# Holding an oily, lysine-edged surface on a DUF2384 domain protein

The target is a bacterial DUF2384 domain-containing protein, and the surface at issue poses a mixed chemical problem. Leucine and isoleucine side chains want to be buried against something equally oily. Around them lie lysines, aspartates, a histidine and a glycine-rich loop, which call for charge, hydrogen bonding or simply room. A binder has to cover the first group without stranding the second.

The binder is a 67-residue minibinder that meets this surface with two helices. Every structure and every outcome described here was computed; nobody has measured whether any of these proteins bind. Each mutant was compared with the reference, the best design so far, and replaced it only when its predicted binding was better.

Target sequence: MDRNSTENNKKKWEALVDFISLKFGDGKKLDLQAILFLIGVNELGQGYRDFTKDEKINLLHIAICKLLSRYGYYEYIGKDEDGWPHWKTNTTLPPLKGGEQTILMKEASILYFSESGIDF

Starting binder sequence: EEEEEKEERREELQDIFISLLFALPRLESILEEIATDGEGRRAARAIIRAAKALLIAFEELYERANQ

Predicted starting complex, target first:
């Protein structure tokens, strides 16, 4: 991976953050956790509602599973009776340092919103 | 500068939080596999509940640090 690719991904990340913050940030700049939360809400498909703190963590979990399924690490197995999607591990992730995991989540989030047809 | 040091700390904190989020699904999978009786399942649920509480507290602290 060359430096130009890394710099372009950083610029794409900042553009995504600015776009999402304008739409959902209510005057504040959103961070990765907020973007993952929005991905989880979209995957749940129930629209915005008052989520409990436990449900918010579950939504972050859902987002990570969905994003990692693109790379083959998780397989979607369906929704439960309450409409919550579930995944099972398909393979074990290679050991990634925390910084590498964050970069992967940012890159996957960019792709997620790009595939939704959002231009940023 | 001081602003640059604060940004580096925010990035490190985010990396740690993301690491914990990555671990949670794997932890759930492992605990489901090994918890084969009522006592084991109760312990597994307690562990997951504690991990989620930690993540909730972490997110609240991180959000305050970014205000």
């Amino acid at each position: 991976m060359d430096r130009n690719s890394t710099e372009n991904n950083k610029k794409k990340w900042e553009a995504l953050v600015d776009f999402i913050s304008l739409k959902f940030g209510d005057g504040k700049k959103l961070d990765l956790q907020a973007i993952l939360f929005l991905i989880g809400v979209n995957e749940l498909g129930q629209g915005y509602r008052d989520f409990t703190k436990d449900e918010k963590i579950n939504l972050l979990h859902i987002a990570i599973c969905k994003l990692l399924s693109r790379y083959g690490y998780y397989e979607y197995i369906g929704k439960d009776e309450d409409g919550w999607p579930h995944w099972k591990t398909n393979t074990t992730l290679p050991p990634l340092k925390g910084g590498e995991q964050t970069i992967l989540m940012k890159e996957a989030s960019i792709l997620y919103f790009s595939e939704s047809g959002i231009d940023f | 500068e001081e602003e640059e040091e604060k940004e580096e700390r925010r990035e490190e904190l985010q990396d740690i939080f993301i690491s914990l989020l990555f671990a949670l699904p794997r932890l759930e999978s492992i605990l489901e596999e090994i918890a084969t009786d009522g006592e084991g399942r109760r312990a597994a649920r307690a562990i997951i509940r504690a991990a989620k509480a930690l993540l909730i507290a972490f997110e609240e602290l991180y959000e305050r640090a970014n205000q």

In the starting model, binder helix 1 ran Asp15, Ile18, Leu21, Phe22 and Pro25 along the target, from Gly98 and Thr102 to His61 and Tyr74. Binder helix 2 set Lys52, Leu55, Ile56 and Glu60 against target Lys53, Ile57 and Asn58.

## Helix 2 against Lys53, Lys56 and Ile57

The first mutant carried K52Y and L55K, both on binder helix 2. The binding call against the target was a large predicted loss. In the reference, Lys52 packed on Ile57 and hydrogen-bonded to Asn58, while Leu55 also covered Ile57. The mutant had no reliably modelled interface, so its new contacts cannot be read. One plausible reason is that Lys55 put a charge where an oily side chain had covered Ile57, though the two mutations were not separated.

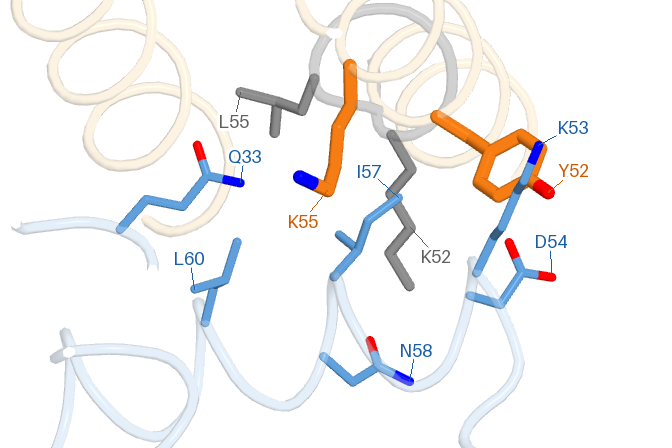
K52Y and L55K near target Lys53, Ile57 and Asn58, with the old side chains gray, the new ones orange and the target's residues blue. Each close-up shows one of several predicted models, with close polar atoms joined by dashes; some don't hold up in repeat predictions, and the text doesn't count them.

The next mutant paired L24Y on helix 1 with E59L on helix 2. Judged against the reference, its predicted hold on the target was firmer, and both mutations were carried forward. Leu24 had only grazed Ile57, and Tyr24 made no lasting contact. Glu59 had scarcely met Gln33, whereas Leu59 packed on Lys56 and Ile57. Binder Glu63 also gained a salt bridge with Lys56, while Pro25 lost Cys65 and Tyr74. The added oily cover over Ile57 probably helped, but the pair shares the credit.

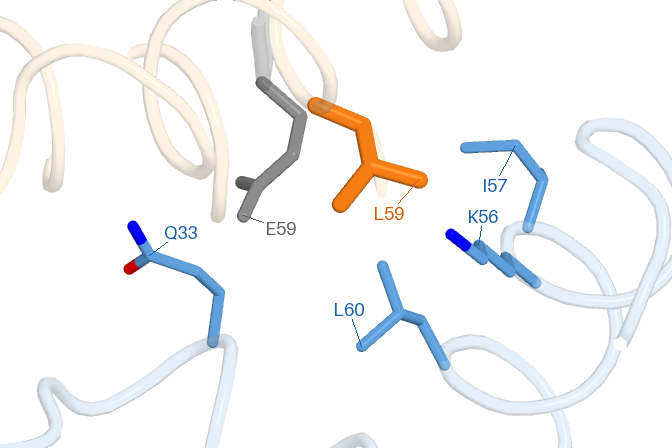
E59L near target Gln33, Lys56, Ile57 and Leu60.

I56L and E63L came next, both on helix 2. With them adopted, the target was expected to be held more weakly. Ile56 had packed on Lys53; Leu56 kept that contact and added Ile57. Glu63, which had paired with Lys56, became a leucine with no lasting contact. The contacts do not settle the matter: one mutation added packing, the other gave up a salt bridge, and their effects cannot be told apart.

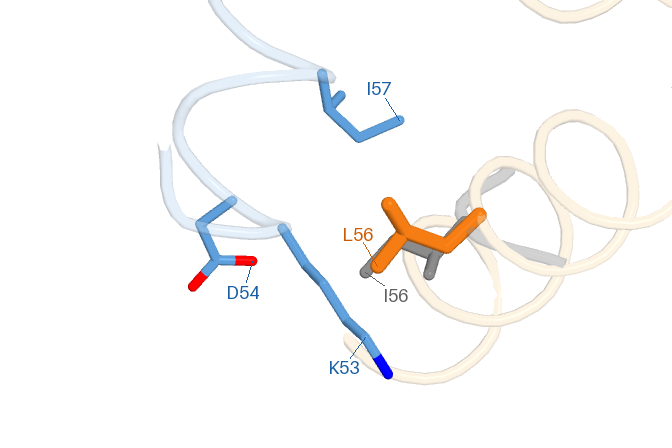
I56L near target Lys53, Asp54 and Ile57.

## Ile18 near Leu32 and Gln101, Asp15 near the glycine loop

A triple mutant combined I18S on helix 1 with I56W and E63W on helix 2. The predicted binding call was a large loss. Ile18 had packed on Leu32 and Gln101, Ile56 on Lys53, and Glu63 had bridged to Lys56. No dependable interface was modelled for the replacements. A small, polar serine is a poor substitute for isoleucine beside Leu32, and two bulky tryptophans may have crowded helix 2; which mattered most is unknown.

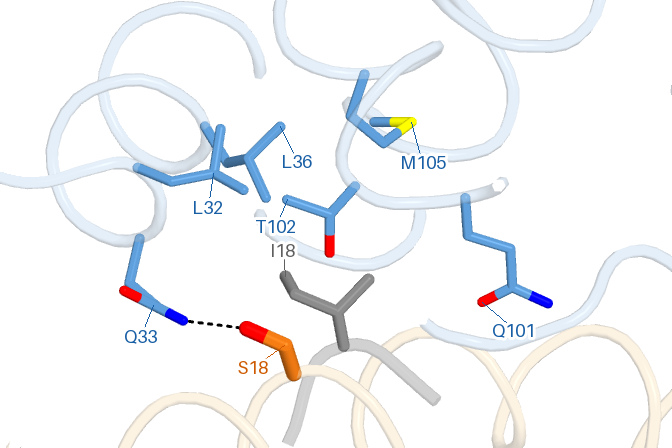
I18S near target Leu32, Leu36, Gln101, Thr102 and Met105.

F17M and I18V on helix 1 were then joined with L59V on helix 2. Judged against the reference, this mutant's predicted hold was neither firmer nor looser. Met17 kept Gln33 but lost Leu60. Val18 exchanged Leu32 for Thr102 while keeping Gln101, and Val59 exchanged Lys56 for Leu60 while keeping Ile57. All three replacements stayed nonpolar, which may be why the surface tolerated them together.

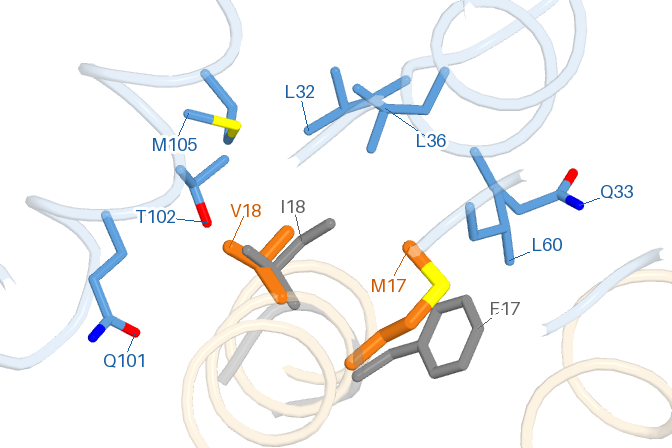
F17M and I18V near target Leu32, Gln33, Leu60, Gln101 and Thr102.

The following mutant brought together D15Y on helix 1 and I56Y and E63D on helix 2. If it were adopted, the target would be held much more weakly, by prediction. Asp15 had packed on Gly98 and Gly99 and hydrogen-bonded to Thr102; Ile56 had covered Lys53, and Glu63 had paired with Lys56. The model gave no trustworthy placement for the new side chains. Tyr15 is far larger than aspartate and uncharged, a likely poor fit for that spot, but the loss belongs to all three.

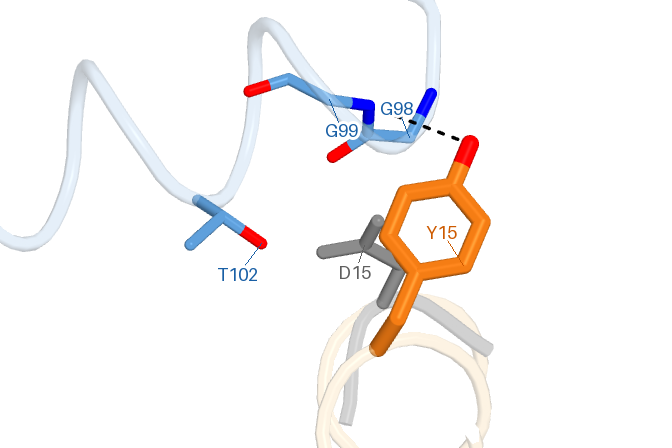
D15Y near target Gly98, Gly99 and Thr102.

## Between the Lys53 end and the Gln101 side

L55V and E60D trimmed two helix 2 side chains. The predicted binding call was no change. Val55 still packed on Ile57, as Leu55 had, and Asp60 kept the salt bridge with Lys53 though not the packing. Leu59 lost its contacts with Lys56 and Ile57. Both mutations preserved the character of the original residue, oily at 55 and acidic at 60, which probably explains the tolerance.

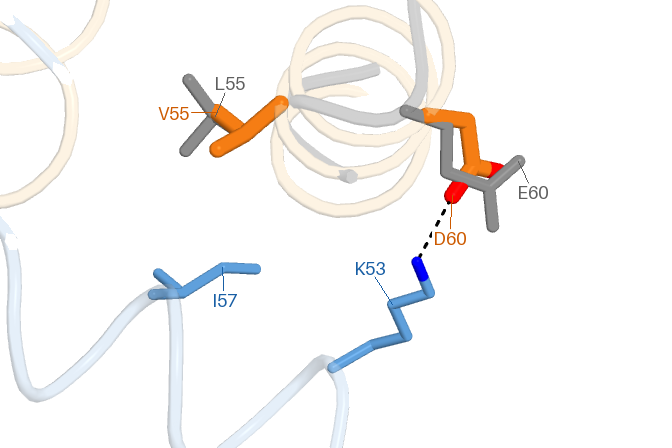
L55V and E60D near target Lys53 and Ile57.

I18L was tested alone on helix 1. Judged against the reference, the mutant's predicted hold on the target was looser. Ile18 had packed on Leu32 and Gln101; Leu18 kept Gln101, added Thr102 and Met105, and lost Leu32. Nearby, Gln14 also left Leu32 and Asp15 left Gly98. Losing Leu32 cannot be the whole story, since Val18 did so without a predicted penalty in its own mutant. Isoleucine and valine branch next to the backbone and leucine one carbon further out, so side-chain shape may be what counts.

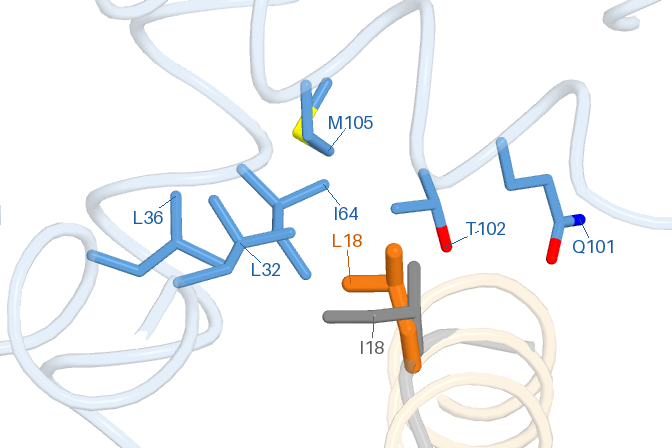
I18L near target Leu32, Gln101, Thr102 and Met105.

Q14H and L21M, both on helix 1, were combined next. With them in place, the target was predicted to be held equally tightly. Gln14 had packed on Leu32, and His14 packed on Asp31 instead. Met21 kept Leu60 and Ile64 and added Ile57 and His61. Methionine is as oily as leucine, so the swap was mild, and the extra contacts brought no predicted benefit.

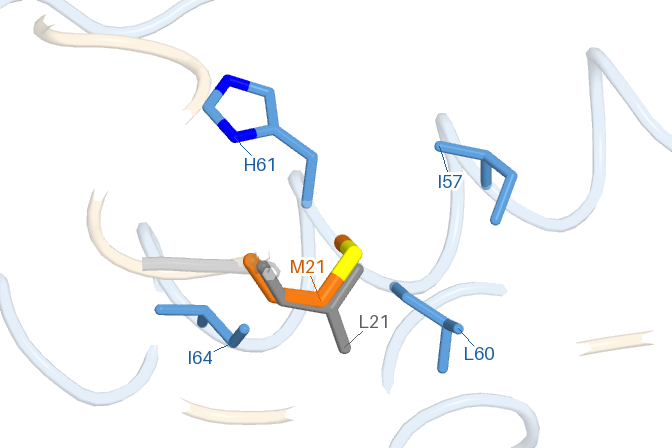
L21M near target Ile57, Leu60, His61 and Ile64.

Another triple mutant held D15L and I18T on helix 1 and E63Q on helix 2. The binding call was a large loss, again a prediction. The reference had Asp15 at Gly98, Gly99 and Thr102, Ile18 on Leu32 and Gln101, and Glu63 bridged to Lys56. None of the new contacts could be modelled with confidence. The mutations removed two negative charges and made an oily position more polar, a plausible but unseparated set of causes.

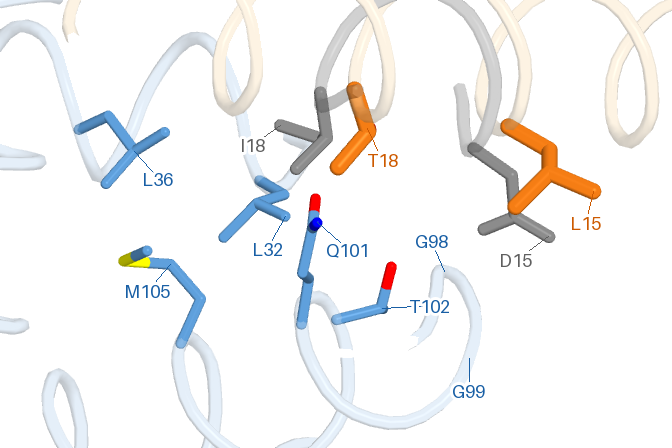
D15L and I18T near target Leu32, Gly98, Gly99, Gln101 and Thr102.

## Helix 1 toward His61 and Tyr74

F17L, S19R and E28Y were all placed on helix 1. Judged against the reference, this mutant's predicted hold was much firmer, and all three mutations were carried forward. Leu17 kept Gln33 but lost Leu60, and Arg19 only skimmed Gln101. Glu28 had made no lasting contact, whereas Tyr28 packed on His61. Pro25 also gained Ile64, Cys65 and Tyr74. An aromatic ring against His61 is a reasonable part of the explanation, but no single mutation can claim the gain.

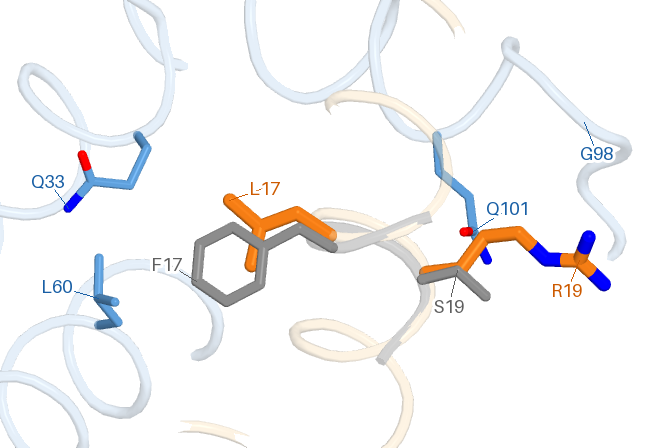
F17L and S19R near target Gln33, Leu60, Gly98 and Gln101.

D15S, F22Y and P25W then altered three more helix 1 positions. Were they adopted, the target would be held far more weakly, according to the model. Ser15 lost the hydrogen bond to Thr102. Phe22 had packed on Leu68, Gln101 and Met105; Tyr22 kept only Gln101 and hydrogen-bonded to the backbone of Pro94. Trp25 kept His61 but lost Ile64, Cys65 and Tyr74, and Arg26 lost its hydrogen bond to Thr89. The lost oily packing likely contributed, with the shares unknown.

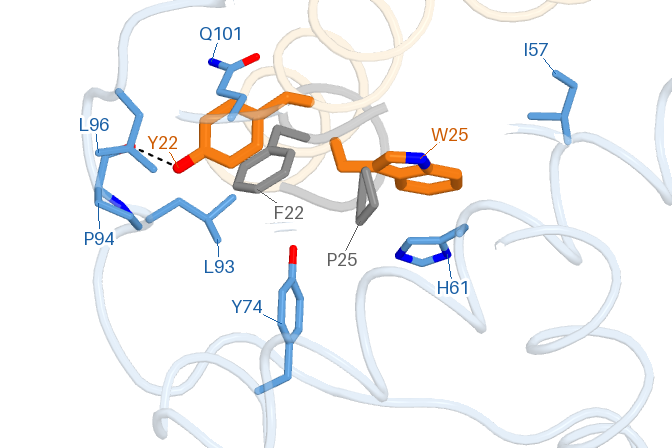
F22Y and P25W near target His61, Tyr74, Pro94 and Gln101.

P25A was made alone at the same helix 1 position. The predicted binding call was a gain, and the mutation was carried forward. Pro25 had packed on His61, Ile64, Cys65 and Tyr74, all of which Ala25 touched only lightly. Ser29 gained a hydrogen bond to the backbone of Thr89, while Arg26 lost one to the backbone of Thr91. Alanine suits a helix better than proline does, which may outweigh the thinner packing.

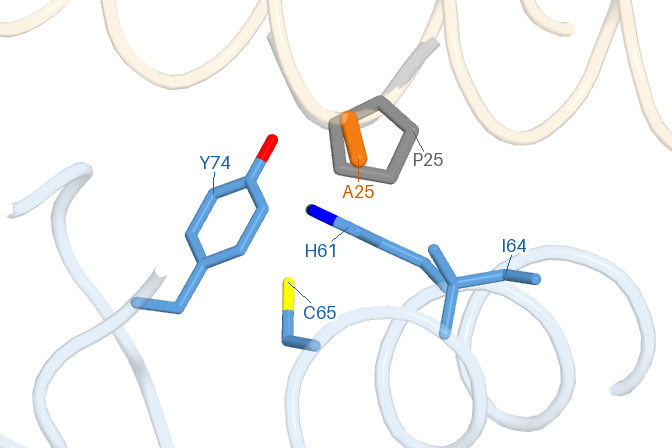
P25A near target His61, Ile64, Cys65 and Tyr74.

## The polar edge: Asp31, Lys106 and Thr89

Q14E on helix 1 was joined with E63L on helix 2. Judged against the reference, the mutant's predicted hold was neither firmer nor looser. Glu14 kept Leu32 and Thr102 and formed a salt bridge with Lys106, but lay near the like charge of Asp31. Leu63 gave up the salt bridge with Lys56. The salt bridge gained may have offset the one lost.

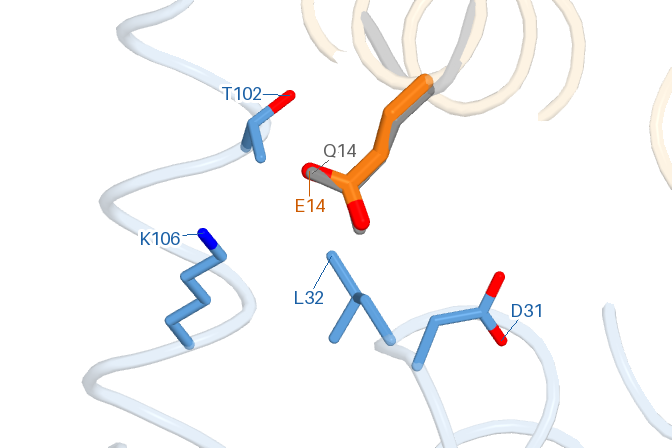
Q14E near target Asp31, Leu32, Thr102 and Lys106.

D15S and A25G on helix 1 were combined with Y62E on helix 2. If adopted, they were predicted to leave the target held more weakly. Ser15 lost the hydrogen bond to Thr102, and Gly25 no longer reached Ile64 or Cys65. Tyr62 had packed on Asp31 and Gln33 and hydrogen-bonded to Asp31; Glu62 merely brushed Gln33. A negative charge suits the neighborhood of Asp31 poorly, though the other two changes may also have counted.

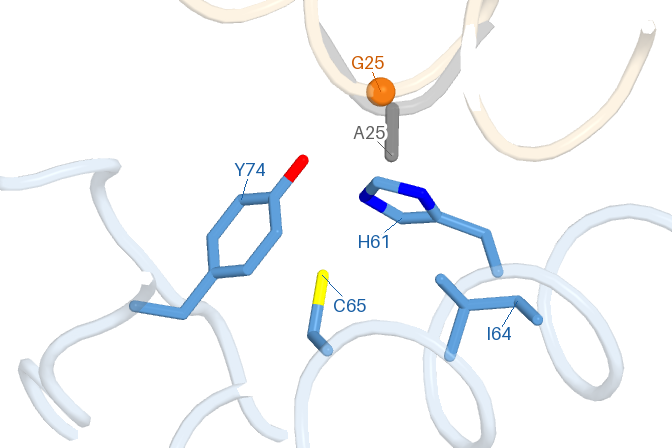
A25G near target His61, Ile64, Cys65 and Tyr74.

S29L and I30K sat side by side on helix 1. The predicted binding call was no change. Ser29 had packed on Thr89 and hydrogen-bonded to its backbone; Leu29 packed on Tyr74, Trp87 and Lys88 instead. Position 30 made no lasting contact before or after. New packing may have compensated for the lost hydrogen bond.

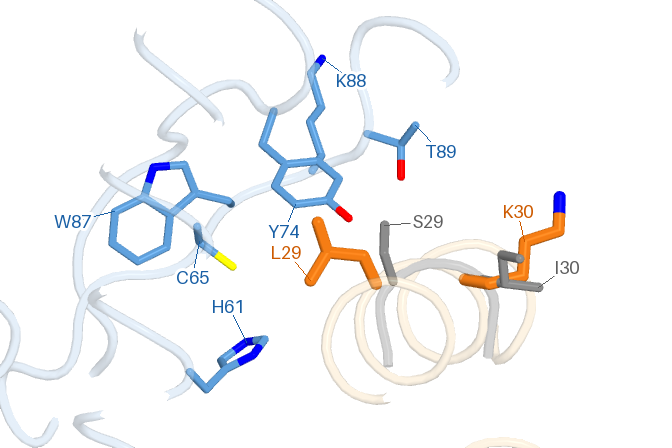
S29L and I30K near target Tyr74, Trp87, Lys88 and Thr89.

The overall best was therefore the P25A mutant, which also carried F17L, S19R, L24Y, E28Y and E59L. Its binding was predicted to be far better than the starting design's.

Final binder sequence: EEEEEKEERREELQDILIRLLFAYARLYSILEEIATDGEGRRAARAIIRAAKALLIAFLELYERANQ

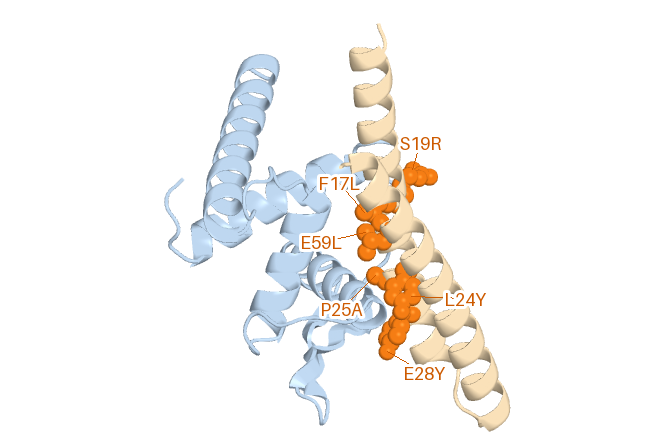
The whole final complex, with the target pale blue, the binder pale orange and the side chains that differ from the start shown as orange spheres.

## What this target wants from a binder

The predictions favor an oily core on helix 1. Position 18 is best kept as isoleucine: leucine alone weakened the predicted hold, valine was tolerated in company, and serine and threonine appeared only in mutants that fared far worse. Leucine or methionine serves at 21, and phenylalanine is the safer choice at 22. On helix 2, an oily residue at 55 and 59 suits Ile57, while isoleucine at 56 was never improved upon.

Toward His61, tyrosine at 28 is favored, though it arrived with other mutations. Alanine at 25 has the clearest support, having beaten proline on its own; tryptophan and glycine there came only with losses.

At the polar edge, aspartate at 15 is worth keeping near Thr102, since every mutant that replaced it was predicted to bind worse. An acid at 60 answers Lys53, and tyrosine at 62 suits Asp31 better than glutamate seems to. Glu63 can pair with Lys56, but that salt bridge looks dispensable, as one mutant lost it without a predicted penalty. What to avoid, on this evidence, is charge over Ile57, polar groups beside Leu32, and bulk near the glycine loop.